Antibody substitutions against a DUF2007 domain

The starting design is an antibody Fv modelled against a DUF2007 domain-containing protein from Alphaproteobacteria. Every binding outcome here is a prediction, drawn from complexes that are themselves computed rather than measured.

Target: MIEIFATDNNVIISRISALFDGAEVPFVVLGNHASLLGGGIMGIGQRVMVEEEYIPHALRLIREIGLESDVDFAAGLE

Starting design: VH: EVKLVESGGGLVKPGGSLKLSCTASGIDISKRTTSWVRQIPEKRLEWVASIRKTLFTYYPDSVKGRFTISRDNVRNILYLQMSSLRSEDTALYYCARGSRFDYWGQGTLVTVSS VL: DIVMTQAAFSNPVTLGTSASISCRSTKSFDPNSGINFLYWYLQKPGQSPQLLIYQGSNLASGVPDRFSSSGSGTDFTLRISRVEAEDVGVYYCAQLYLNKYTFGGGTKLEIK

Folding the sequences together gives this model.
């Protein structure tokens, strides 16, 4: 599982969660805890994780609904 | 025009501490990832810290626990607090913009020597 | 942990001919299942590094199209067609994985 973005906006999390569920993209939503895979230290908000092979699909879905400016993409995914 | 200017480098003894600053203009560091990258005297590059707009921070194992990246969004300054310095930390320290490192400063030299 | 390996020197090249710089990674890239997080940087003598290529093959702003990058699996190549005197410097590959960057050791391009 690799992080694709972070945000402190729960509405964005809810919208993208519904989008990924409907498109059958497996994902996990994690808090700002530092002990997780690929994890950063002491951030704000929540992080959304997908398996590496789903990253292009997940990014395309987010951009199709126009949310790309509303999230903090993980390094290299902007 | 984007401009990044590092300062705060100098000579320090092993075990010592030093705080580097990167003053940015032409960008808002609260809106992008910013990073520190160092260049060892043999010309090797090594990434040492990143901070995201959500304030998540990342470090390689070589500096984790000793270095802390932070920023002042009002003054538009990126910091690197270095502690427990070792001779292998001797390098030219750059700040760099974004996850792609598409802009670099000119660097500030840190020398760790007895 | 990712290790990026480059030869320290390229063969010297004649101006106007092509050059290739190789980079090997311990992290395999499968073009069917992910984004290639491979980057190339040039450091000209006396200057800071500058971005050339991002995400495997995309040219950075202002980089001429005589630069290109290719490869998959563990092996990647930067190609420079019609080498110019201003292309002299050290070329670094880098890879981003799990929010961490790893640089290659750099390859110095020399002109005959």
């Amino acid at each position: 599982m690799i992080e694709i973005f972070a945000t402190d906006n729960n509405v964005i999390i809810s919208r993208i969660s519904a989008l990924f569920d409907g498109a059958e993209v497996p994902f996990v939503v994690l808090g700002n805890h530092a002990s997780l895979l690929g994890g950063g230290i002491m951030g704000i908000g929540q992080r959304v994780m997908v398996e590496e092979e789903y990253i292009p699909h997940a990014l395309r879905l987010i951009r199709e609904i126009g949310l790309e400016s509303d999230v903090d993409f993980a390094a290299g995914l902007e | 025009e984007v401009k990044l200017v590092e300062s705060g480098g100098g000579l320090v003894k092993p075990g010592g501490s030093l705080k580097l600053s990167c003053t940015a203009s032409g960008i808002d560091i609260s809106k992008r990832t910013t990073s520190w990258v160092r260049q060892i005297p043999e010309k090797r590059l090594e990434w040492v810290a990143s901070i995201r707009k959500t304030l998540f921070t990342y470090y390689p194992d070589s500096v984790k626990g000793r270095f802390t990246i932070s920023r002042d969004n009002v003054r538009n300054i990126l910091y690197l607090q270095m502690s427990s310095l070792r001779s292998e930390d001797t390098a030219l320290y750059y700040c760099a913009r974004g996850s792609r490192f598409d802009y670099w400063g000119q660097g500030t030299l840190v020398t760790v020597s007895s | 942990d990712i290790v990026m390996t480059q030869a320290a020197f390229s063969n010297p090249v004649t101006l106007g001919t092509s050059a290739s710089i190789s980079c090997r990674s311990t992290k395999s890239f499968d073009p069917n299942s992910g984004i290639n997080f491979l980057y190339w940087y040039l450091q000209k003598p006396g200057q800071s590094p500058q971005l050339l290529i991002y995400q495997g093959s995309n040219l950075a702003s202002g980089v001429p199209d005589r630069f290109s990058s290719s490869g998959s699996g563990t092996d990647f190549t930067l190609r420079i067609s019609r080498v110019e005197a201003e292309d002299v410097g050290v070329y670094y590959c880098a890879q981003l994985y799990l929010n961490k960057y790893t640089f290659g050791g750099g390859t110095k391009l020399e002109i005959k």

HC and LC mark the heavy and light chains, each numbered sequentially; residues without a chain label belong to the target. In CDR-H2, HC Arg52 forms salt bridges with Glu3 and Asp72, HC Thr54 hydrogen-bonds to Asp72 and HC Tyr58 to Glu3, while HC Phe56 rests against Ala6, Asn32, Gly43 and Arg47. HC Ser99, LC Phe37, LC Gln55 and LC Leu96 meet the target's C-terminal tail, from Ala75 to Glu78. LC Ile35 leans on Ile55 in a helix.

Step 1. HC p.Phe56Val, HC p.Tyr58Thr and LC p.Tyr101Phe: according to the prediction, this variant binds worse than the starting design. The short valine loses the ring's packing around Ala6 and Arg47, and threonine drops the hydrogen bond to Glu3. LC Tyr101 only grazed Ala75, so the CDR-H2 losses are the likelier cause.

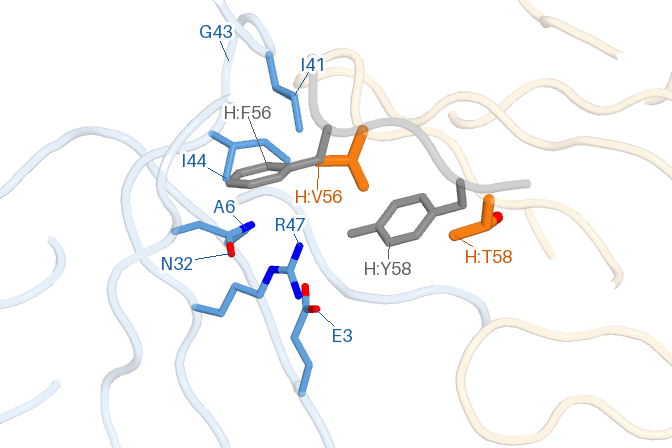
HC p.Phe56Val and HC p.Tyr58Thr near Glu3, Ala6 and Arg47, with old side chains gray, new ones orange and target residues blue. Only one of the repeated predictions is pictured each time, with dashes for its possible hydrogen bonds; some don't hold up in repeat predictions, and the text doesn't count them.

Step 2. HC p.Arg52His, HC p.Phe56Asn, LC p.Ile35Val and LC p.Leu98Phe: the variant is expected to bind far less strongly. It has no reliable modelled placement, so its contacts cannot be read. Histidine, shorter and mostly uncharged, is probably a poor replacement for an arginine spanning Glu3 and Asp72.

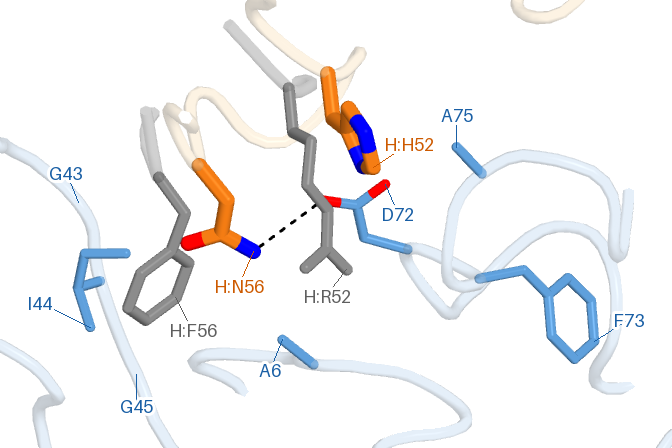
HC p.Phe56Asn and HC p.Arg52His near Ala6, Gly43 and Asp72.

Step 3. LC p.Asp30Asn, LC p.Asn32Lys and LC p.Leu96Val: predicted binding strength grows, and this becomes the running best. LC Asn30 packs against Glu52, where aspartate made no lasting contact, and LC Lys32 brushes Glu53. LC Val96 keeps the contact with Ala75. A less negative CDR-L1 plausibly suits these glutamates, though no substitution is tested alone.

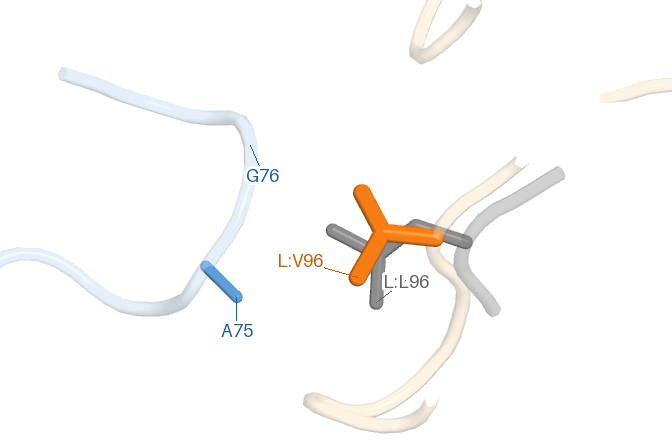
LC p.Leu96Val beside Ala75 and Gly76.

Step 4. HC p.Leu55Tyr, HC p.Phe56Trp, HC p.Tyr58Leu and LC p.Asn99Asp: the model has this variant binding worse than the running best. Leucine cannot hydrogen-bond to Glu3, and LC Asp99 puts a negative charge beside that same carboxylate, where asparagine donated a hydrogen bond. Both changes probably cost something. The tryptophan keeps Arg47 but leaves Ala6, and HC Tyr55 remains marginal.

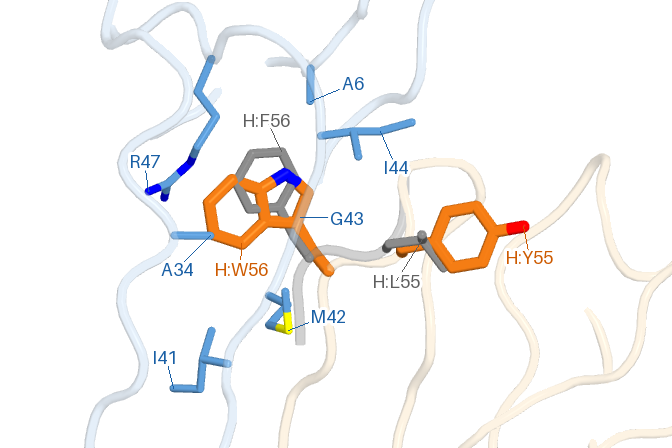
HC p.Phe56Trp and HC p.Leu55Tyr near Ala6, Gly43 and Arg47.

Step 5. HC p.Arg52Phe, HC p.Ser99Met, LC p.Phe37Leu and LC p.Gln55Leu: the variant is predicted to bind much less strongly, and it settles into no trustworthy pose. Phenylalanine cannot form the salt bridges to Glu3 and Asp72, nor leucine the glutamine's hydrogen bond to the Gly76 backbone. Either loss could contribute.

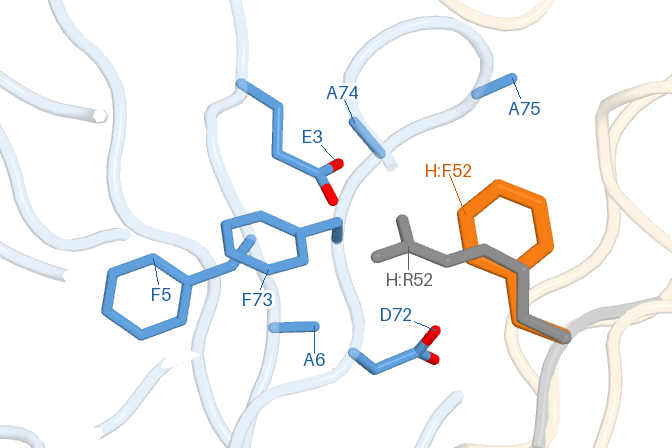
HC p.Arg52Phe near Glu3 and Asp72, with the variant laid onto the earlier design's pose.

Step 6. HC p.Phe56Ile and LC p.Ile35Val: computed binding strength persists at about the same level, and the running best stays. Valine still packs against Ile55 and Leu77. HC Ile56 gives up nearly all the ring's contacts, while HC Thr57 gains a hydrogen bond to the Gly40 backbone. The ring thus appears dispensable, which points toward the loss of HC Tyr58 in step 1.

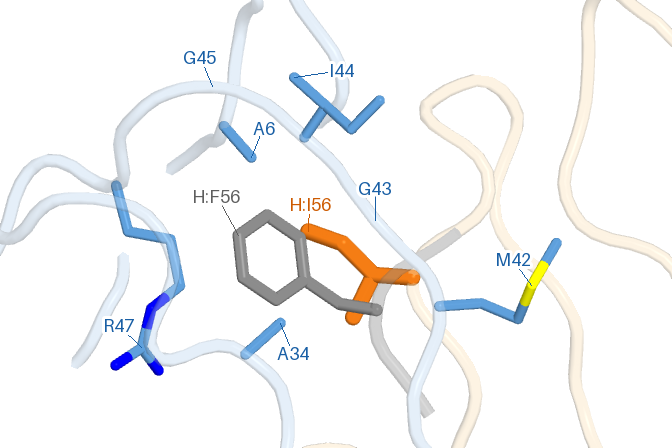
HC p.Phe56Ile near Ala6, Gly43 and Arg47.

Step 7. HC p.Thr54Gln and HC p.Ser99Tyr: according to the prediction, the variant binds worse than the running best. Glutamine reaches Thr7 but loses the threonine's side-chain hydrogen bond to Asp72. Tyrosine makes its own bond to Asp72 and spreads along the tail from Phe73 to Glu78. The added contacts do not explain the decline; small hydroxyl side chains may simply fit better.

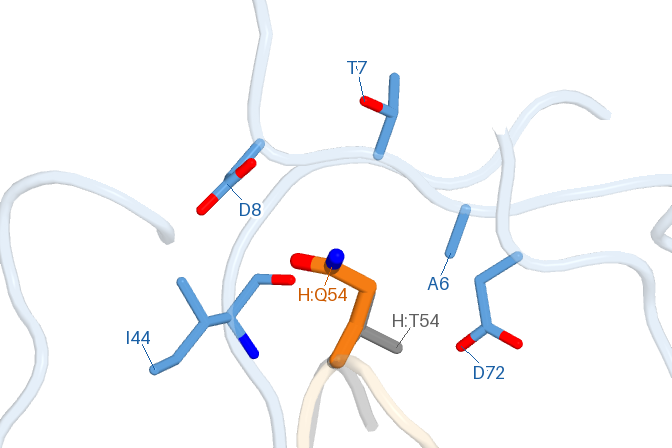
HC p.Thr54Gln near Ala6, Thr7 and Asp72.

Step 8. LC p.Phe29Asn, LC p.Gln55Asn and LC p.Val96Phe: the variant is expected to bind far less strongly. LC Asn55, one methylene shorter than glutamine, loses the hydrogen bond to the Gly76 backbone, which suggests that reach matters. LC Phe96 still touches Ala75 but may crowd it. LC Asn29, like its predecessor, has no stable contact, and neighboring LC Asn30 leaves Glu52.

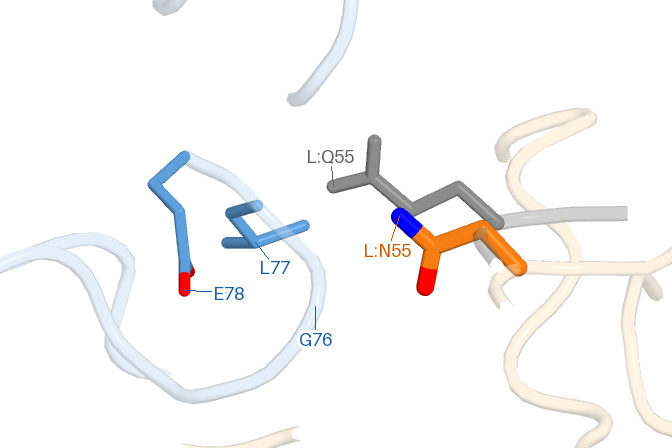
LC p.Gln55Asn beside Gly76, Leu77 and Glu78.

Step 9. HC p.Leu55Gly, LC p.Asn30Asp, LC p.Gly34Tyr and LC p.Val96Leu: predicted binding strength holds roughly steady, so none is kept. The new tyrosine covers a hydrophobic patch of Ile55, Pro56, Leu59 and Leu77. However, the pose shifts, LC Ile35 leaves Ile55, LC Phe37 leaves Leu77, and the restored aspartate loses Glu52. Gains and losses seem to cancel.

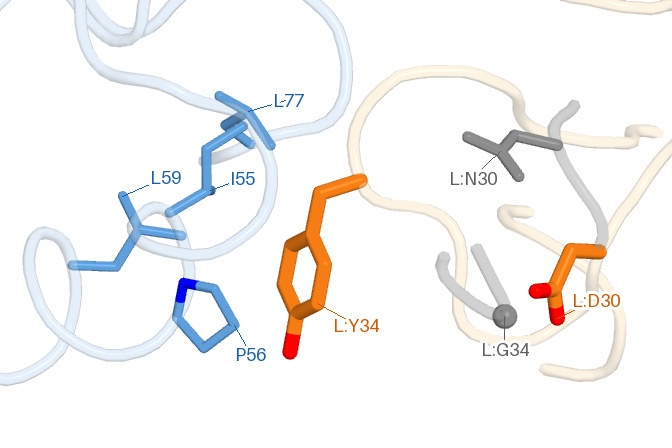
LC p.Gly34Tyr and LC p.Asn30Asp with Ile55, Pro56, Leu59 and Leu77, the old binder laid onto the new pose.

Step 10. HC p.Arg52Lys, HC p.Arg100Lys, LC p.Gln55Thr and LC p.Tyr97Pro: the model has this variant binding far worse than the running best. HC Lys52 keeps the salt bridge to Asp72 but not to Glu3, suggesting that charge alone cannot replace arginine's broad guanidinium group. Threonine touches Gly76 without hydrogen-bonding to it. The other two positions had only glancing contacts, although proline could distort CDR-L3.

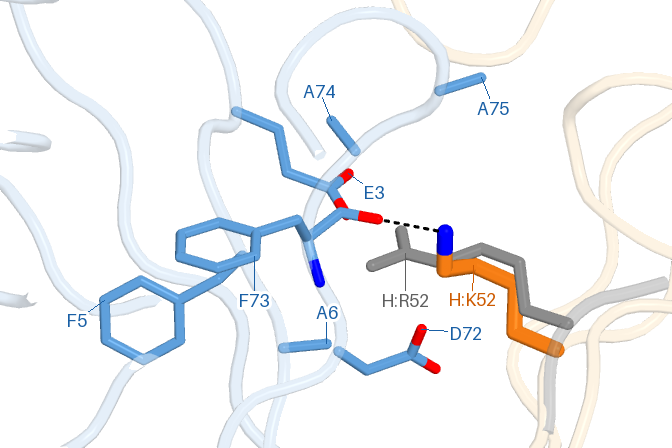
HC p.Arg52Lys near Glu3, Asp72 and Phe73.

Step 11. HC p.Arg32Asp and LC p.Leu98Asn: the variant is predicted to bind more strongly and becomes the running best. Where leucine skimmed Met1 and Ile2, asparagine packs on Ile2 and hydrogen-bonds to the Glu3 backbone. An amide is a natural partner for exposed strand backbone. LC Lys27 also gains a salt bridge with Glu52. HC position 32 has no steady contact before or after, so any contribution is probably indirect.

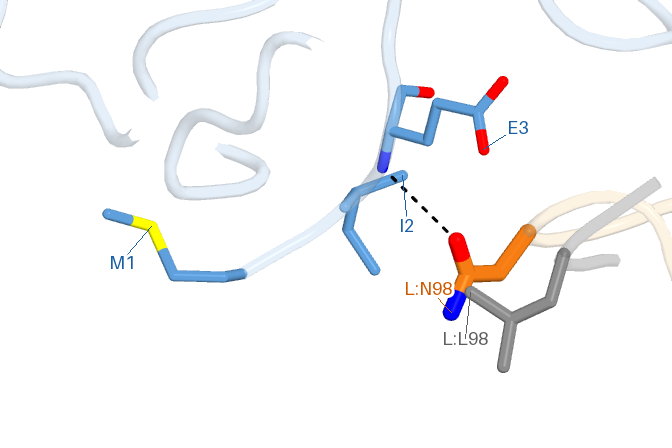
LC p.Leu98Asn beside Met1, Ile2 and Glu3.

Step 12. HC p.Arg52Gln, HC p.Tyr58Lys and HC p.Ser99Asn: computed binding strength shrinks sharply. Neutral glutamine still touches Asp72 but loses both salt bridges and the backbone hydrogen bonds. Lysine pairs with Glu3, yet also sits near the positive Arg47. Asparagine trades the serine's bond to Glu78 for one to the Phe73 backbone. A new salt bridge apparently cannot offset these losses.

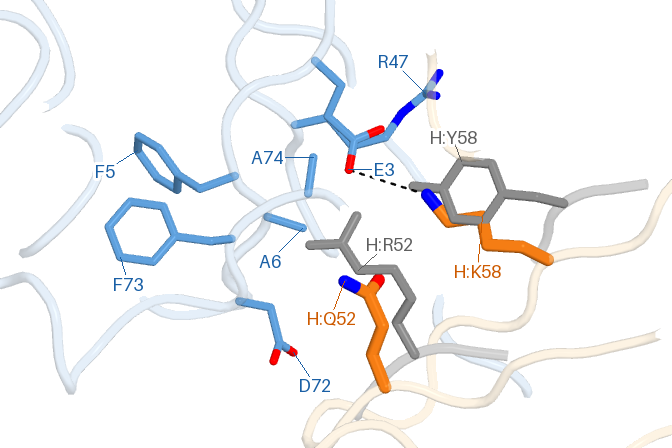
HC p.Arg52Gln and HC p.Tyr58Lys near Glu3, Arg47 and Asp72.

Step 13. HC p.Asp32Arg, HC p.Leu55Gly and LC p.Asn99Gly: according to the prediction, the variant binds worse than the running best. Glycine at LC position 99 gives up hydrogen bonds to Glu3 and the Ala75 backbone, along with packing on Ala74. LC Tyr97 also loses Glu52, and LC Asn98 slips off Ile2. Neither HC position has steady target contact, so a loosened CDR-L3 is the likeliest explanation.

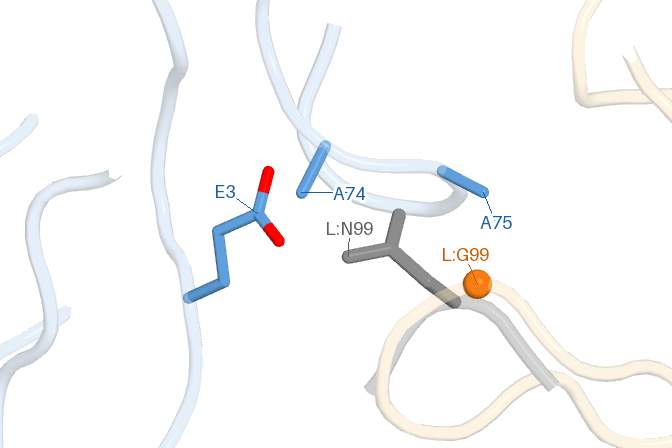
LC p.Asn99Gly near Glu3, Ala74 and Ala75.

Step 14. LC p.Ser33Thr and LC p.Tyr101Thr: the variant is expected to bind about as strongly, and the running best is unchanged. Packing on Pro56 fades at position 33, and position 101 no longer reaches Ala75. Both contacts appear to be peripheral.

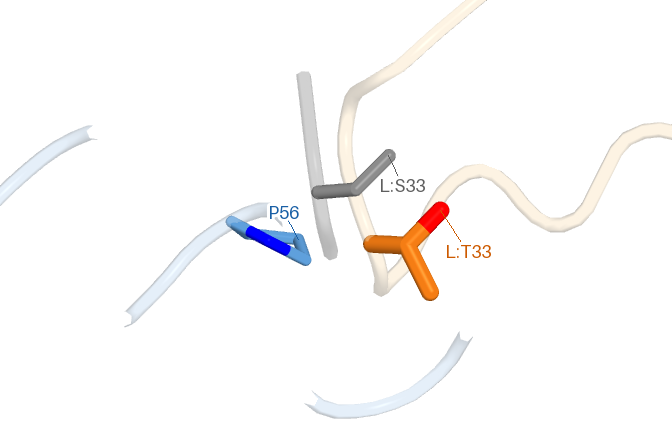
LC p.Ser33Thr beside Pro56.

Step 15. HC p.Thr34Ser, HC p.Leu55Gly, LC p.Phe37Pro and LC p.Lys100Leu: predicted binding strength grows, and all four are kept. Proline packs on Gly76, whereas phenylalanine lay against Leu77. LC Phe29 and LC Asn30 now engage Glu52, as LC Lys27 loses its salt bridge. The other three positions have no steady target contact. Proline may reshape CDR-L1 favorably, but the contacts do not settle the cause.

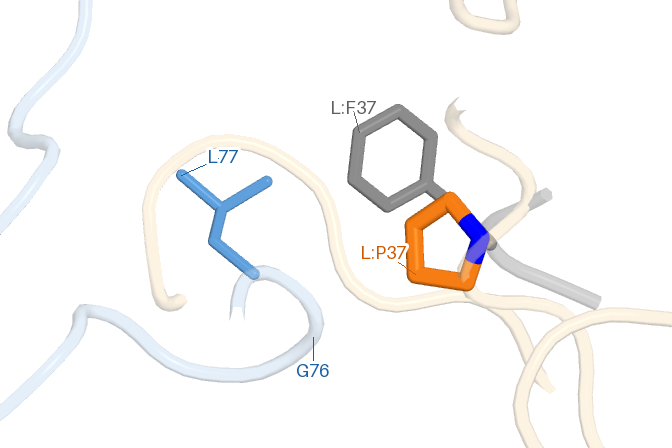
LC p.Phe37Pro beside Gly76 and Leu77.

The best design overall combines steps 3, 11 and 15. It has a confidently modelled interface and is predicted to bind far better than the start.

Final design: VH: EVKLVESGGGLVKPGGSLKLSCTASGIDISKDTSSWVRQIPEKRLEWVASIRKTGFTYYPDSVKGRFTISRDNVRNILYLQMSSLRSEDTALYYCARGSRFDYWGQGTLVTVSS VL: DIVMTQAAFSNPVTLGTSASISCRSTKSFNPKSGINPLYWYLQKPGQSPQLLIYQGSNLASGVPDRFSSSGSGTDFTLRISRVEAEDVGVYYCAQVYNNLYTFGGGTKLEIK

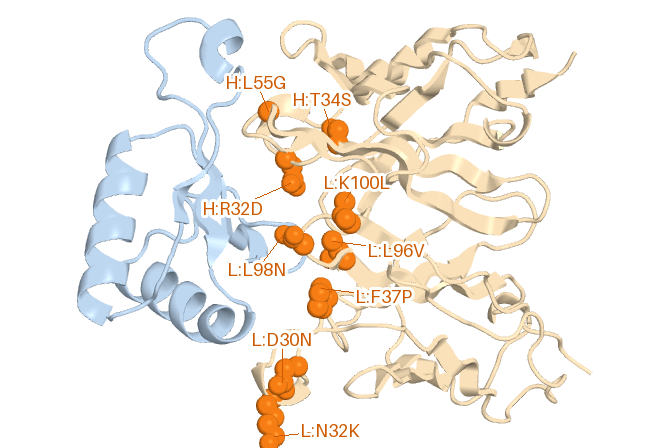
The final complex, with the target pale blue, the binder pale orange and side chains that differ from the start as orange spheres.

What does this target want? Since substitutions always came in groups, each preference is an inference. The predictions most consistently favor arginine at HC position 52, bridging Glu3 and Asp72, and glutamine at LC position 55, reaching the Gly76 backbone; every variant replacing either fares far worse. They also favor neutral hydrogen-bond donors around the two acids: HC Thr54 at Asp72, and HC Tyr58, LC Asn98 and LC Asn99 at Glu3. Along the tail they favor compact residues such as HC Ser99, LC Val96 and LC Pro37. At the helix they favor an aliphatic side chain at LC position 35 against Ile55, and a less acidic CDR-L1 facing Glu52. HC position 56 accommodates phenylalanine or isoleucine.

The predictions argue against negative charge beside Glu3, against shortening or removing the side chains that bond to Glu3, Asp72 and Gly76, and against adding bulk beside Ala75, even when it brings more contacts.